# Changing a minibinder against a Frigoribacterium DUF6508 domain

A methionine in a long loop was the landmark of this site on the DUF6508 domain-containing protein from Frigoribacterium. The starting design, an 86-residue minibinder, laid a strand alongside that loop and extended its first helix toward a tryptophan and a phenylalanine on the target.

Target sequence: MDDRETDDRILKALAAVTGEQRRALEQARDAVAPREASFGEWHGGQRGANGQIRMPWATSGPELTLAVEAAEAAGLLVPFPWTTWERGRAYLSDPATWPGMTPVDGVKTFVTALRANRFSEGVLLEAADDGVLHRALEAVLEGCPDLA

Starting binder: MRRRRRRLDEDFSDEELEEYRFFALIVIEFLKPYMSEPLVVLVIDGVSPRVAFFLLRILLPFFPDYTVTFEPSGNEATFVFRKKKR

The predicted pose of the binder on its target:
Amino acid sequence: MDDRETDDRILKALAAVTGEQRRALEQARDAVAPREASFGEWHGGQRGANGQIRMPWATSGPELTLAVEAAEAAGLLVPFPWTTWERGRAYLSDPATWPGMTPVDGVKTFVTALRANRFSEGVLLEAADDGVLHRALEAVLEGCPDLA
Amino acid sequence: MRRRRRRLDEDFSDEELEEYRFFALIVIEFLKPYMSEPLVVLVIDGVSPRVAFFLLRILLPFFPDYTVTFEPSGNEATFVFRKKKR
Repeated sequence: MDDRETDDRILKALAAVTGEQRRALEQARDAVAPREASFGEWHGGQRGANGQIRMPWATSGPELTLAVEAAEAAGLLVPFPWTTWERGRAYLSDPATWPGMTPVDGVKTFVTALRANRFSEGVLLEAADDGVLHRALEAVLEGCPDLA
Repeated sequence: MRRRRRRLDEDFSDEELEEYRFFALIVIEFLKPYMSEPLVVLVIDGVSPRVAFFLLRILLPFFPDYTVTFEPSGNEATFVFRKKKR
């Protein structure tokens, strides 16, 4: 509930990142660096031959699996009320907000995309293809001990 | 034909309701281009019957001009939106 308590918990998690965990996060950041090819595949989203409309969904490529595993191993998948965090919507939709992304907001943005993906498979892929997942991992790494 | 379901009587957490509302908003936005049609049949892959039932409850108020029913089938949920007569 308290935003300060959530942020303090995230700051403690960032401070606890080990060298091995940091290396995995750096590898993940590099893996999702912006590129032309998508990081996954989209399915559905159009009317089929029988007139039914399929809700679009996505399957994630290996770079996204790597990023999720690195964040999980580093203890950065901290629960918080992501559905009501309005700054996250701005980060996911507006690149002009990215220069101001703090390490705490980087963790929150990553978690928001991941948790939303549980219900709408494609949010994480869109975040990767748009470049915000890479930006979030950059911000996270700025908050880890080797950058201090 | 339907079995009595315990889940119809369960309280939902505020967090669960917020998360299902978030997903419902995505579904609503996707459906907008189709909501001039008298019949819309939406298939959602990879949803459990529990999630589909929660989704139905959340979606209903956003489509007052339609009756909405759903049918689970394996790992899919089919939602049928039929426009009400005026």

All structures and binding outcomes here were computational estimates, and none was measured. Each mutant was compared with the parent sequence, meaning the best design up to that point.

## p.Ile26Arg and p.Phe30Leu

With p.Ile26Arg and p.Phe30Leu, the complex was predicted to form less readily. In the binder's first helix, Arg26 hydrogen-bonded to target Ser120, where isoleucine had simply rested. Leu30 kept target Ile53, Met55 and Pro56 but lost Gly45 and Arg54. The smaller side chain may have covered the loop too thinly, though either change could have been responsible.

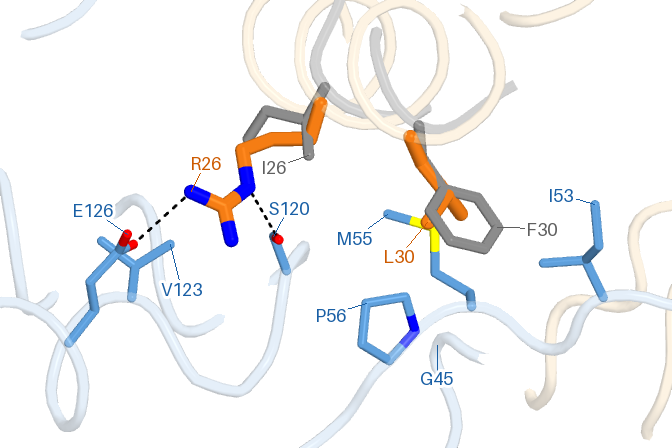
p.Ile26Arg and p.Phe30Leu near target Ile53, Met55, Pro56 and Ser120, with old side chains gray, new ones orange and target residues blue. In every panel, a dashed line is a polar contact in that particular model; a bond that most other predictions lack is treated as absent in the text.

## p.Phe23Gln

The p.Phe23Gln mutant was expected to bind about as tightly as the parent sequence. The binder's ring had lain against target Phe119 and Ser120. Glutamine kept the Phe119 contact and hydrogen-bonded to that residue's backbone, which plausibly made up for the lost aromatic surface. The change was not kept.

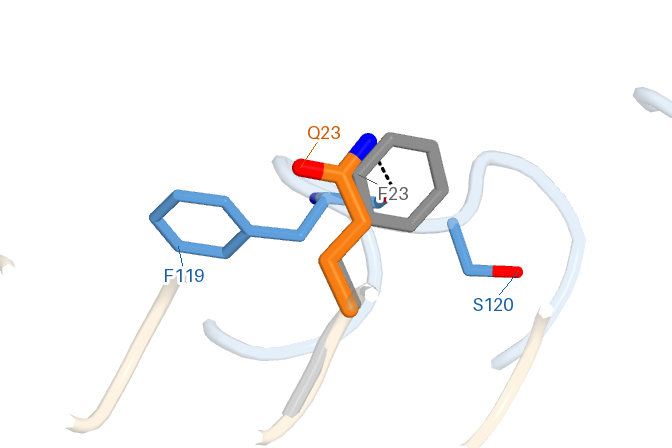
p.Phe23Gln beside target Phe119 and Ser120.

## p.Glu18Asp and p.Leu42Met

Predicted affinity for p.Glu18Asp with p.Leu42Met was essentially unaltered. The shorter Asp18 only grazed target Thr83. On the binder's first strand, Met42 held target Ile53 but lost Met55, which binder Ile26 now reached. Hydrophobic coverage seemed to have been redistributed without a net gain, and the parent sequence stayed.

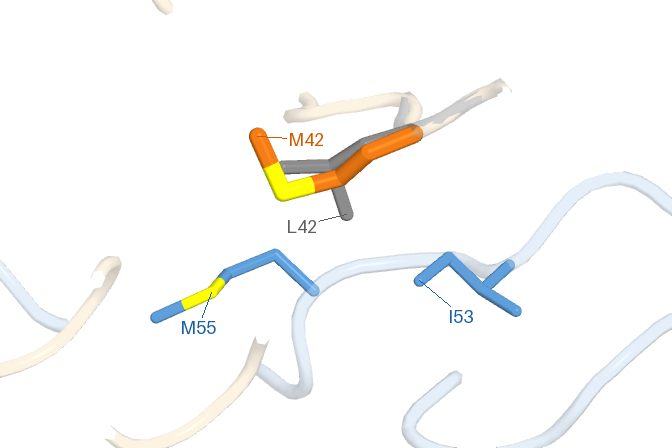
p.Leu42Met beside target Ile53 and Met55.

## p.Glu19Gln and p.Phe22Trp

Given p.Glu19Gln and p.Phe22Trp, the modelled complex formed more readily. Binder Gln19 still lay against target Trp82 and Phe119, but gave up glutamate's Thr83 contact, hydrogen bond to Trp82 and salt bridge to Arg118. Binder Trp22 kept phenylalanine's contacts with target Trp82 and Ala116 and added Thr83.

The larger ring may have filled this patch better, although neither change was tested alone. Both entered the parent sequence.

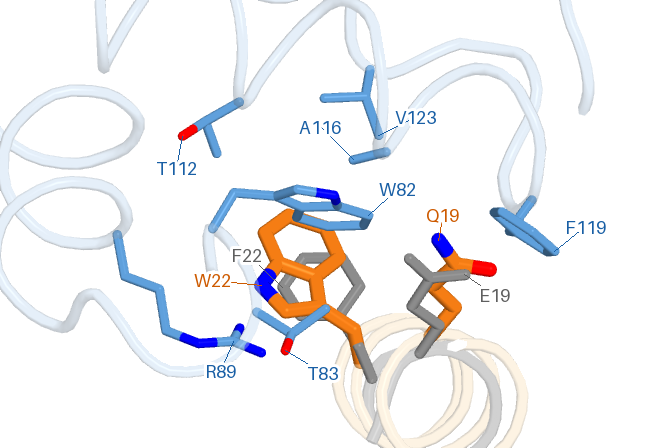
p.Glu19Gln and p.Phe22Trp among target Trp82, Thr83, Ala116 and Phe119.

## p.Gln19Met and p.Tyr34Trp

The mutant carrying p.Gln19Met and p.Tyr34Trp was predicted to bind about as tightly as the parent sequence. Binder Met19 added target Thr83 to its Trp82 and Phe119 contacts, while Trp34 reached target Arg47 as well as Ile53. Losses may have offset these gains, since binder Tyr20 left target Phe119 and binder Trp22 left Thr83. The pair was set aside.

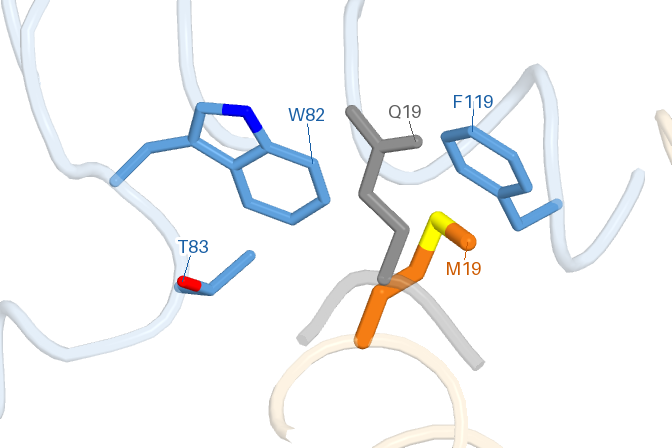
p.Gln19Met beside target Trp82, Thr83 and Phe119.

## p.Tyr20Phe and p.Phe23Ala

Computed affinity for p.Tyr20Phe with p.Phe23Ala was compromised. Binder Phe20 met target Phe119 just as tyrosine had, whereas Ala23 hardly reached Phe119 and lost Ser120. Alanine was the likelier culprit: unlike the earlier glutamine, it offered neither length nor a side-chain hydrogen bond in place of the ring.

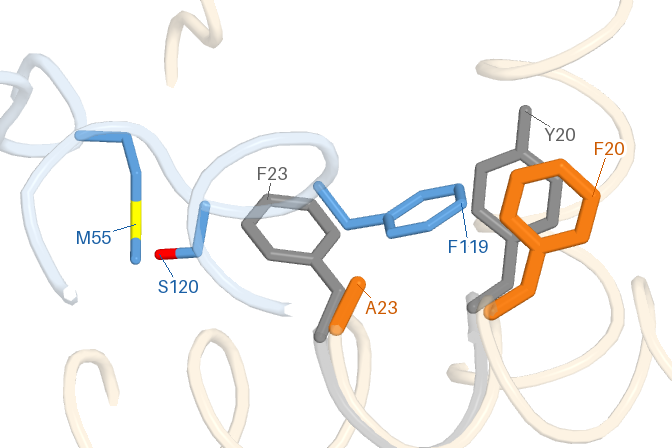
p.Tyr20Phe and p.Phe23Ala near target Phe119 and Ser120.

## p.Glu18Tyr and p.Gln19Ser

After p.Glu18Tyr and p.Gln19Ser, the complex was expected to form about as readily. Binder Tyr18 extended from target Thr83 to Thr84, while the small Ser19 kept Phe119 and lost Trp82. Binder Glu15 picked up a hydrogen bond to target Trp82 and a salt bridge to Arg118, perhaps compensating. Neither change was retained.

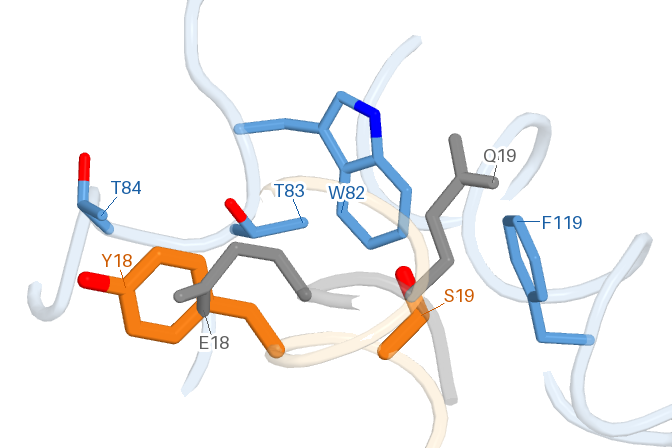
p.Glu18Tyr and p.Gln19Ser near target Trp82, Thr83, Thr84 and Phe119.

## p.Asp45Asn

The p.Asp45Asn mutant roughly matched the parent sequence in predicted binding. Removing the charge from this binder strand position broke the salt bridge to target Arg54, but asparagine settled against target Trp57 and hydrogen-bonded to Glu121. The ion pair therefore looked replaceable, though the parent sequence kept its aspartate.

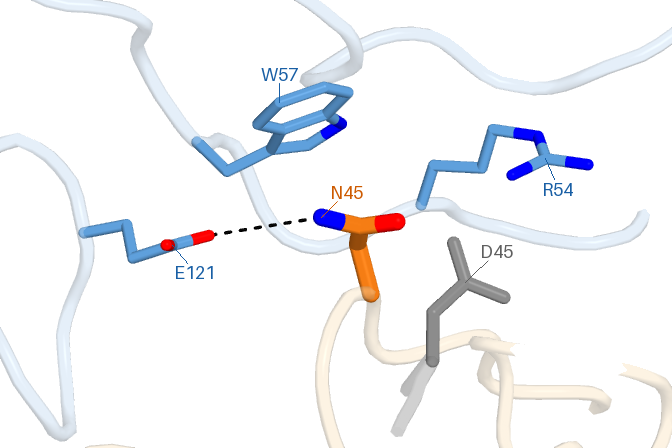
p.Asp45Asn among target Arg54, Trp57 and Glu121.

## p.Glu37Met and p.Val41Glu

Modelled affinity for p.Glu37Met with p.Val41Glu was severely compromised. In a binder loop, Met37 still touched target Arg47 but could not form glutamate's salt bridge. On the strand, Glu41 kept the backbone bond to target Ile53 and added a hydrogen bond to Gln52. Binder Phe30 also lost target Gly45.

The missing ion pair could have mattered, as could replacing a strand-favoring valine with a charged residue. This mutant could not separate the two.

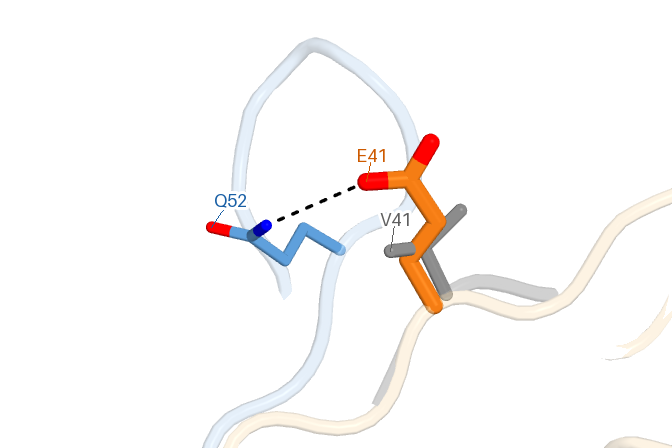
p.Val41Glu beside target Gln52.

## p.Glu29Lys and p.Tyr34Trp

With p.Glu29Lys and p.Tyr34Trp, the complex was predicted to form more readily. Binder Glu29 had made no lasting target contact, but lysine formed a salt bridge with Glu126 on a target helix. Binder Trp34 again spanned target Arg47 and Ile53, and binder Trp22 gained target Leu92.

Because Trp34 had brought no net gain alongside Met19, the charge reversal was the more tempting explanation, but it was not isolated. Both changes joined the parent sequence.

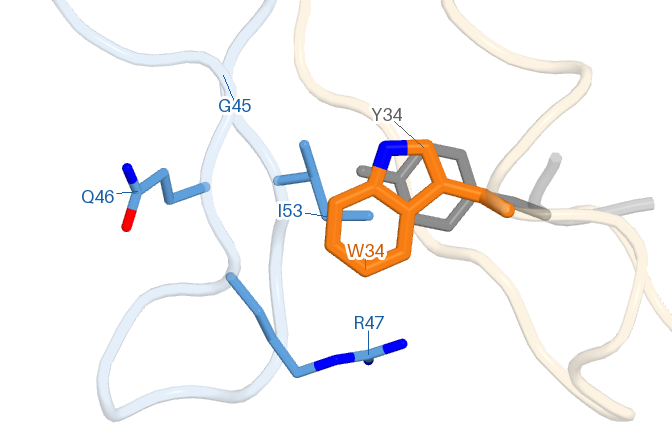
p.Tyr34Trp beside target Arg47 and Ile53.

## p.Gln19His

The p.Gln19His mutant was expected to bind less tightly than the parent sequence. Histidine touched target Trp82, Thr83 and Phe119, the same residues glutamine touched in this background. Binder Glu18 lost target Thr83, but several contacts appeared elsewhere. The contacts did not clearly explain the decline, and glutamine stayed.

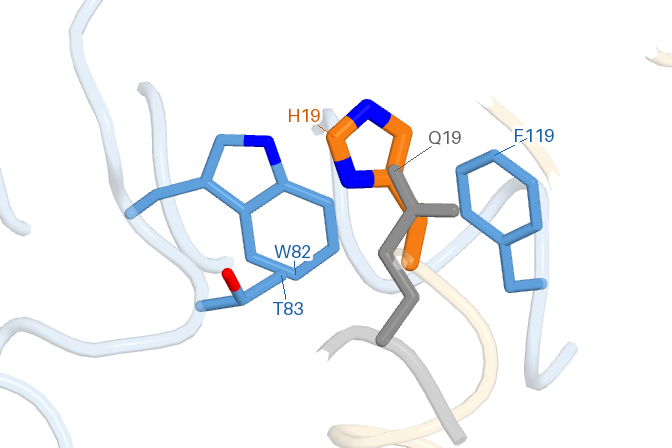
p.Gln19His among target Trp82, Thr83 and Phe119.

## p.Tyr20Pro and p.Phe30Trp

Predicted affinity for p.Tyr20Pro with p.Phe30Trp fell sharply. Binder Pro20 lost tyrosine's faint contact with target Phe119. Trp30 kept target Met55 and Pro56 but exchanged Gly45 and Ile53 for Trp42. The binder also shifted on the target, with its Gln19 leaving Phe119 and its Phe23 leaving Ser120.

Proline lacks the backbone NH that a helix uses for hydrogen bonding, and tryptophan may have been too bulky against the target loop. Either could have displaced the helix.

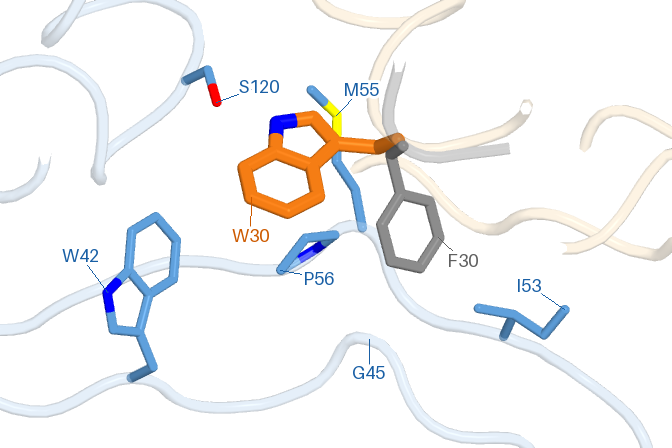
p.Phe30Trp near target Trp42, Gly45, Ile53, Met55 and Pro56.

## p.Ile26Trp

Once p.Ile26Trp was introduced, the modelled complex formed more readily. The binder's isoleucine had only brushed target Met55, Ser120 and Val123. Tryptophan lay against target Trp42, Ser120, Gly122, Val123 and Glu126, and binder Trp22 gained Val123 too.

This single change earned the credit itself. The broad, flat indole apparently filled space that isoleucine had left open, helped by the lack of a side chain on target Gly122. It became part of the parent sequence.

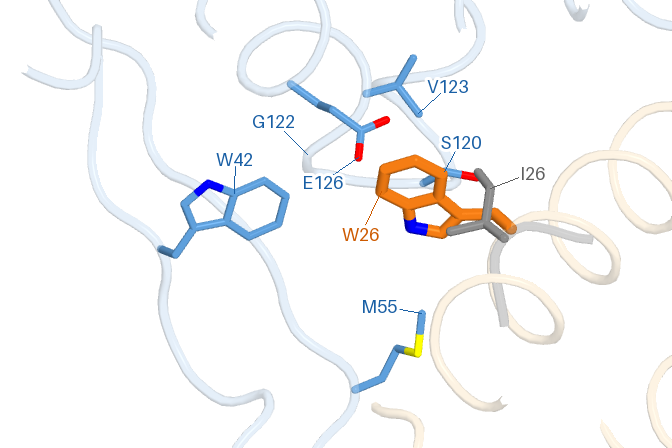
p.Ile26Trp among target Trp42, Ser120, Gly122, Val123 and Glu126.

## p.Leu25Asp and p.Leu60Gln

The mutant with p.Leu25Asp and p.Leu60Gln was predicted to bind about as tightly as the parent sequence. Binder Asp25 replaced leucine's packing against target Arg89 with a salt bridge, apparently an even trade. Position 60, in the binder's second helix, had no persistent target contact before or after. Both leucines stayed.

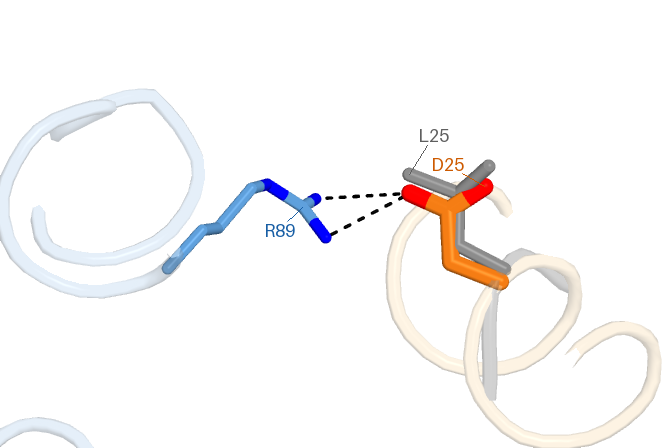
p.Leu25Asp beside target Arg89.

## p.Phe23Gln and p.Pro33Lys

Computed affinity for p.Phe23Gln with p.Pro33Lys was compromised. This time binder Gln23 only skimmed target Phe119 and Ser120, without the backbone hydrogen bond seen earlier. Binder position 33 made no stable target contact as either residue. Losing the ring without a compensating bond could explain the decline, though an indirect effect of Lys33 remained possible.

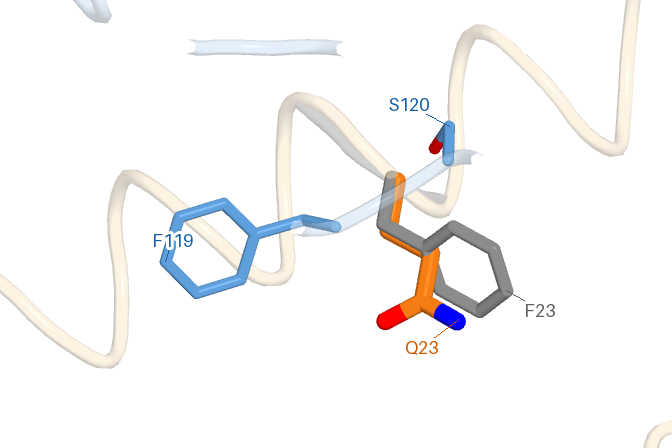
p.Phe23Gln beside target Phe119 and Ser120.

## p.Glu18Arg and p.Arg21Gly

With p.Glu18Arg and p.Arg21Gly, the complex was expected to form less readily. Binder Arg18 kept target Thr83 but lost Thr84, and binder position 21 stayed clear of the target. Glycine's flexibility tends to destabilize helices, so it may have loosened the interface helix without removing any contact of its own.

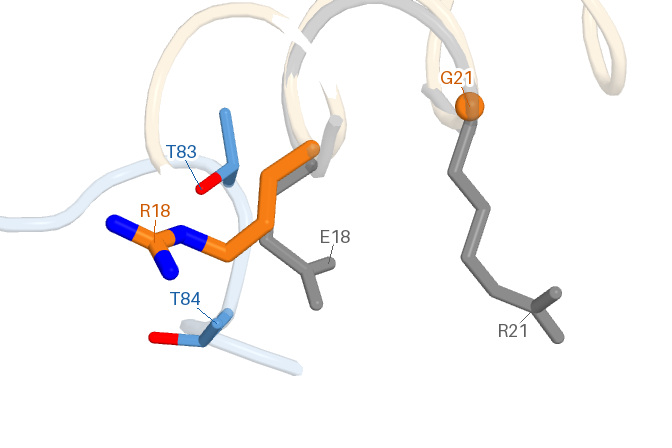
p.Glu18Arg and p.Arg21Gly near target Thr83 and Thr84.

## p.Glu18Ser and p.Leu42Ala

The p.Glu18Ser and p.Leu42Ala mutant was predicted to bind much less tightly than the parent sequence. Binder Ser18 lost target Thr84, and binder Gln19 lost target Trp82. Ala42 scarcely reached target Ile53 and missed Met55, both of which leucine had covered.

Methionine at binder position 42 and aspartate at 18 had been tolerated together, so the loss of hydrophobic bulk at 42 seemed the likelier cause.

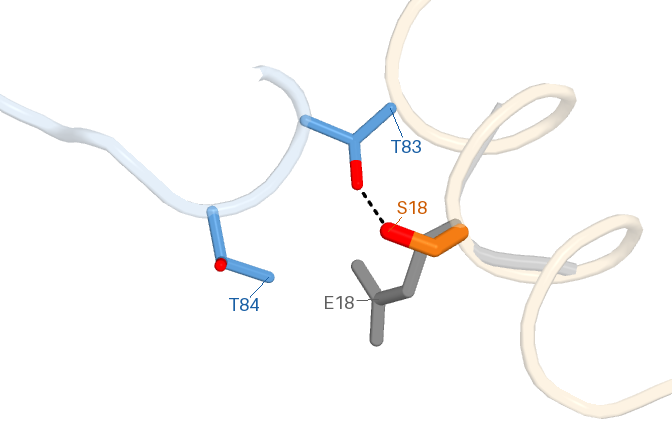
p.Glu18Ser beside target Thr83 and Thr84.

## p.Leu25Asp and p.Pro33Lys

Modelled affinity for p.Leu25Asp with p.Pro33Lys was about the same, and the pair was not adopted. Binder Asp25 again formed a salt bridge with target Arg89, while Lys33 found no partner on the target. Lysine's apparent harmlessness here suggested that Gln23 had caused the earlier decline of the Gln23 and Lys33 pair.

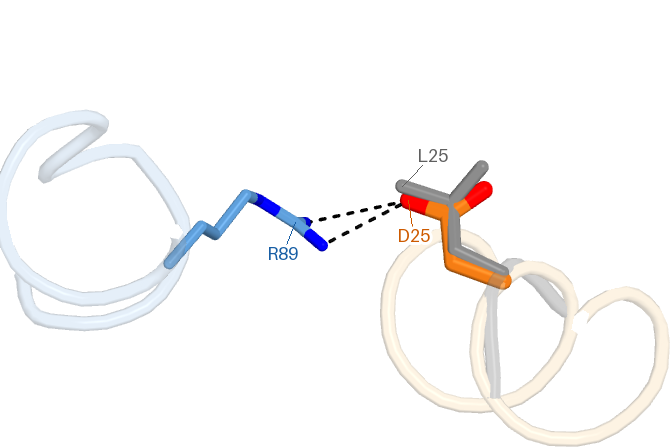
p.Leu25Asp beside target Arg89.

## The resulting design

The best design carried p.Glu19Gln, p.Phe22Trp, p.Ile26Trp, p.Glu29Lys and p.Tyr34Trp. It was predicted to bind far better than the starting binder, and its interface was modelled with confidence.

Final binder: MRRRRRRLDEDFSDEELEQYRWFALWVIKFLKPWMSEPLVVLVIDGVSPRVAFFLLRILLPFFPDYTVTFEPSGNEATFVFRKKKR

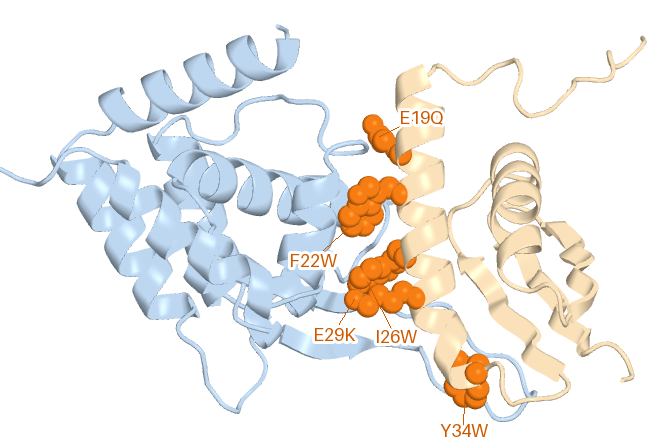
The whole final complex, with the target pale blue, the binder pale orange and side chains that differ from the start as orange spheres.

## What the predictions favored at this site

The predictions favored a row of aromatic side chains along the binder's first helix. Trp22 covered target Trp82, Thr83, Arg89, Leu92, Ala116 and Val123, while Trp26, the best-supported single change, spanned Trp42 and the surface from Ser120 to Glu126. Binder Phe23 against target Phe119 and binder Trp34 against Arg47 and Ile53 completed the row with Phe30. Size had to suit the position, since mutants with either leucine or tryptophan at 30 fared worse, albeit with other changes present.

On the strand, the favored design kept backbone hydrogen bonds from binder Val41 and Val43 to target Ile53 and Met55, with a sizeable hydrophobic side chain at 42. It also paired binder Lys29 with target Glu126 and binder Glu37 with target Arg47. Binder position 25 accepted leucine or aspartate, 45 accepted aspartate or asparagine, and 19 tolerated several residues but not histidine.

The predictions argued against shrinking binder positions 23 or 42 to alanine, putting proline at 20 or glycine at 21, and combining Met37 with Glu41, although each of these warnings came from a double mutant. Exchanging an existing packing contact for a hydrogen bond or salt bridge never produced a predicted gain.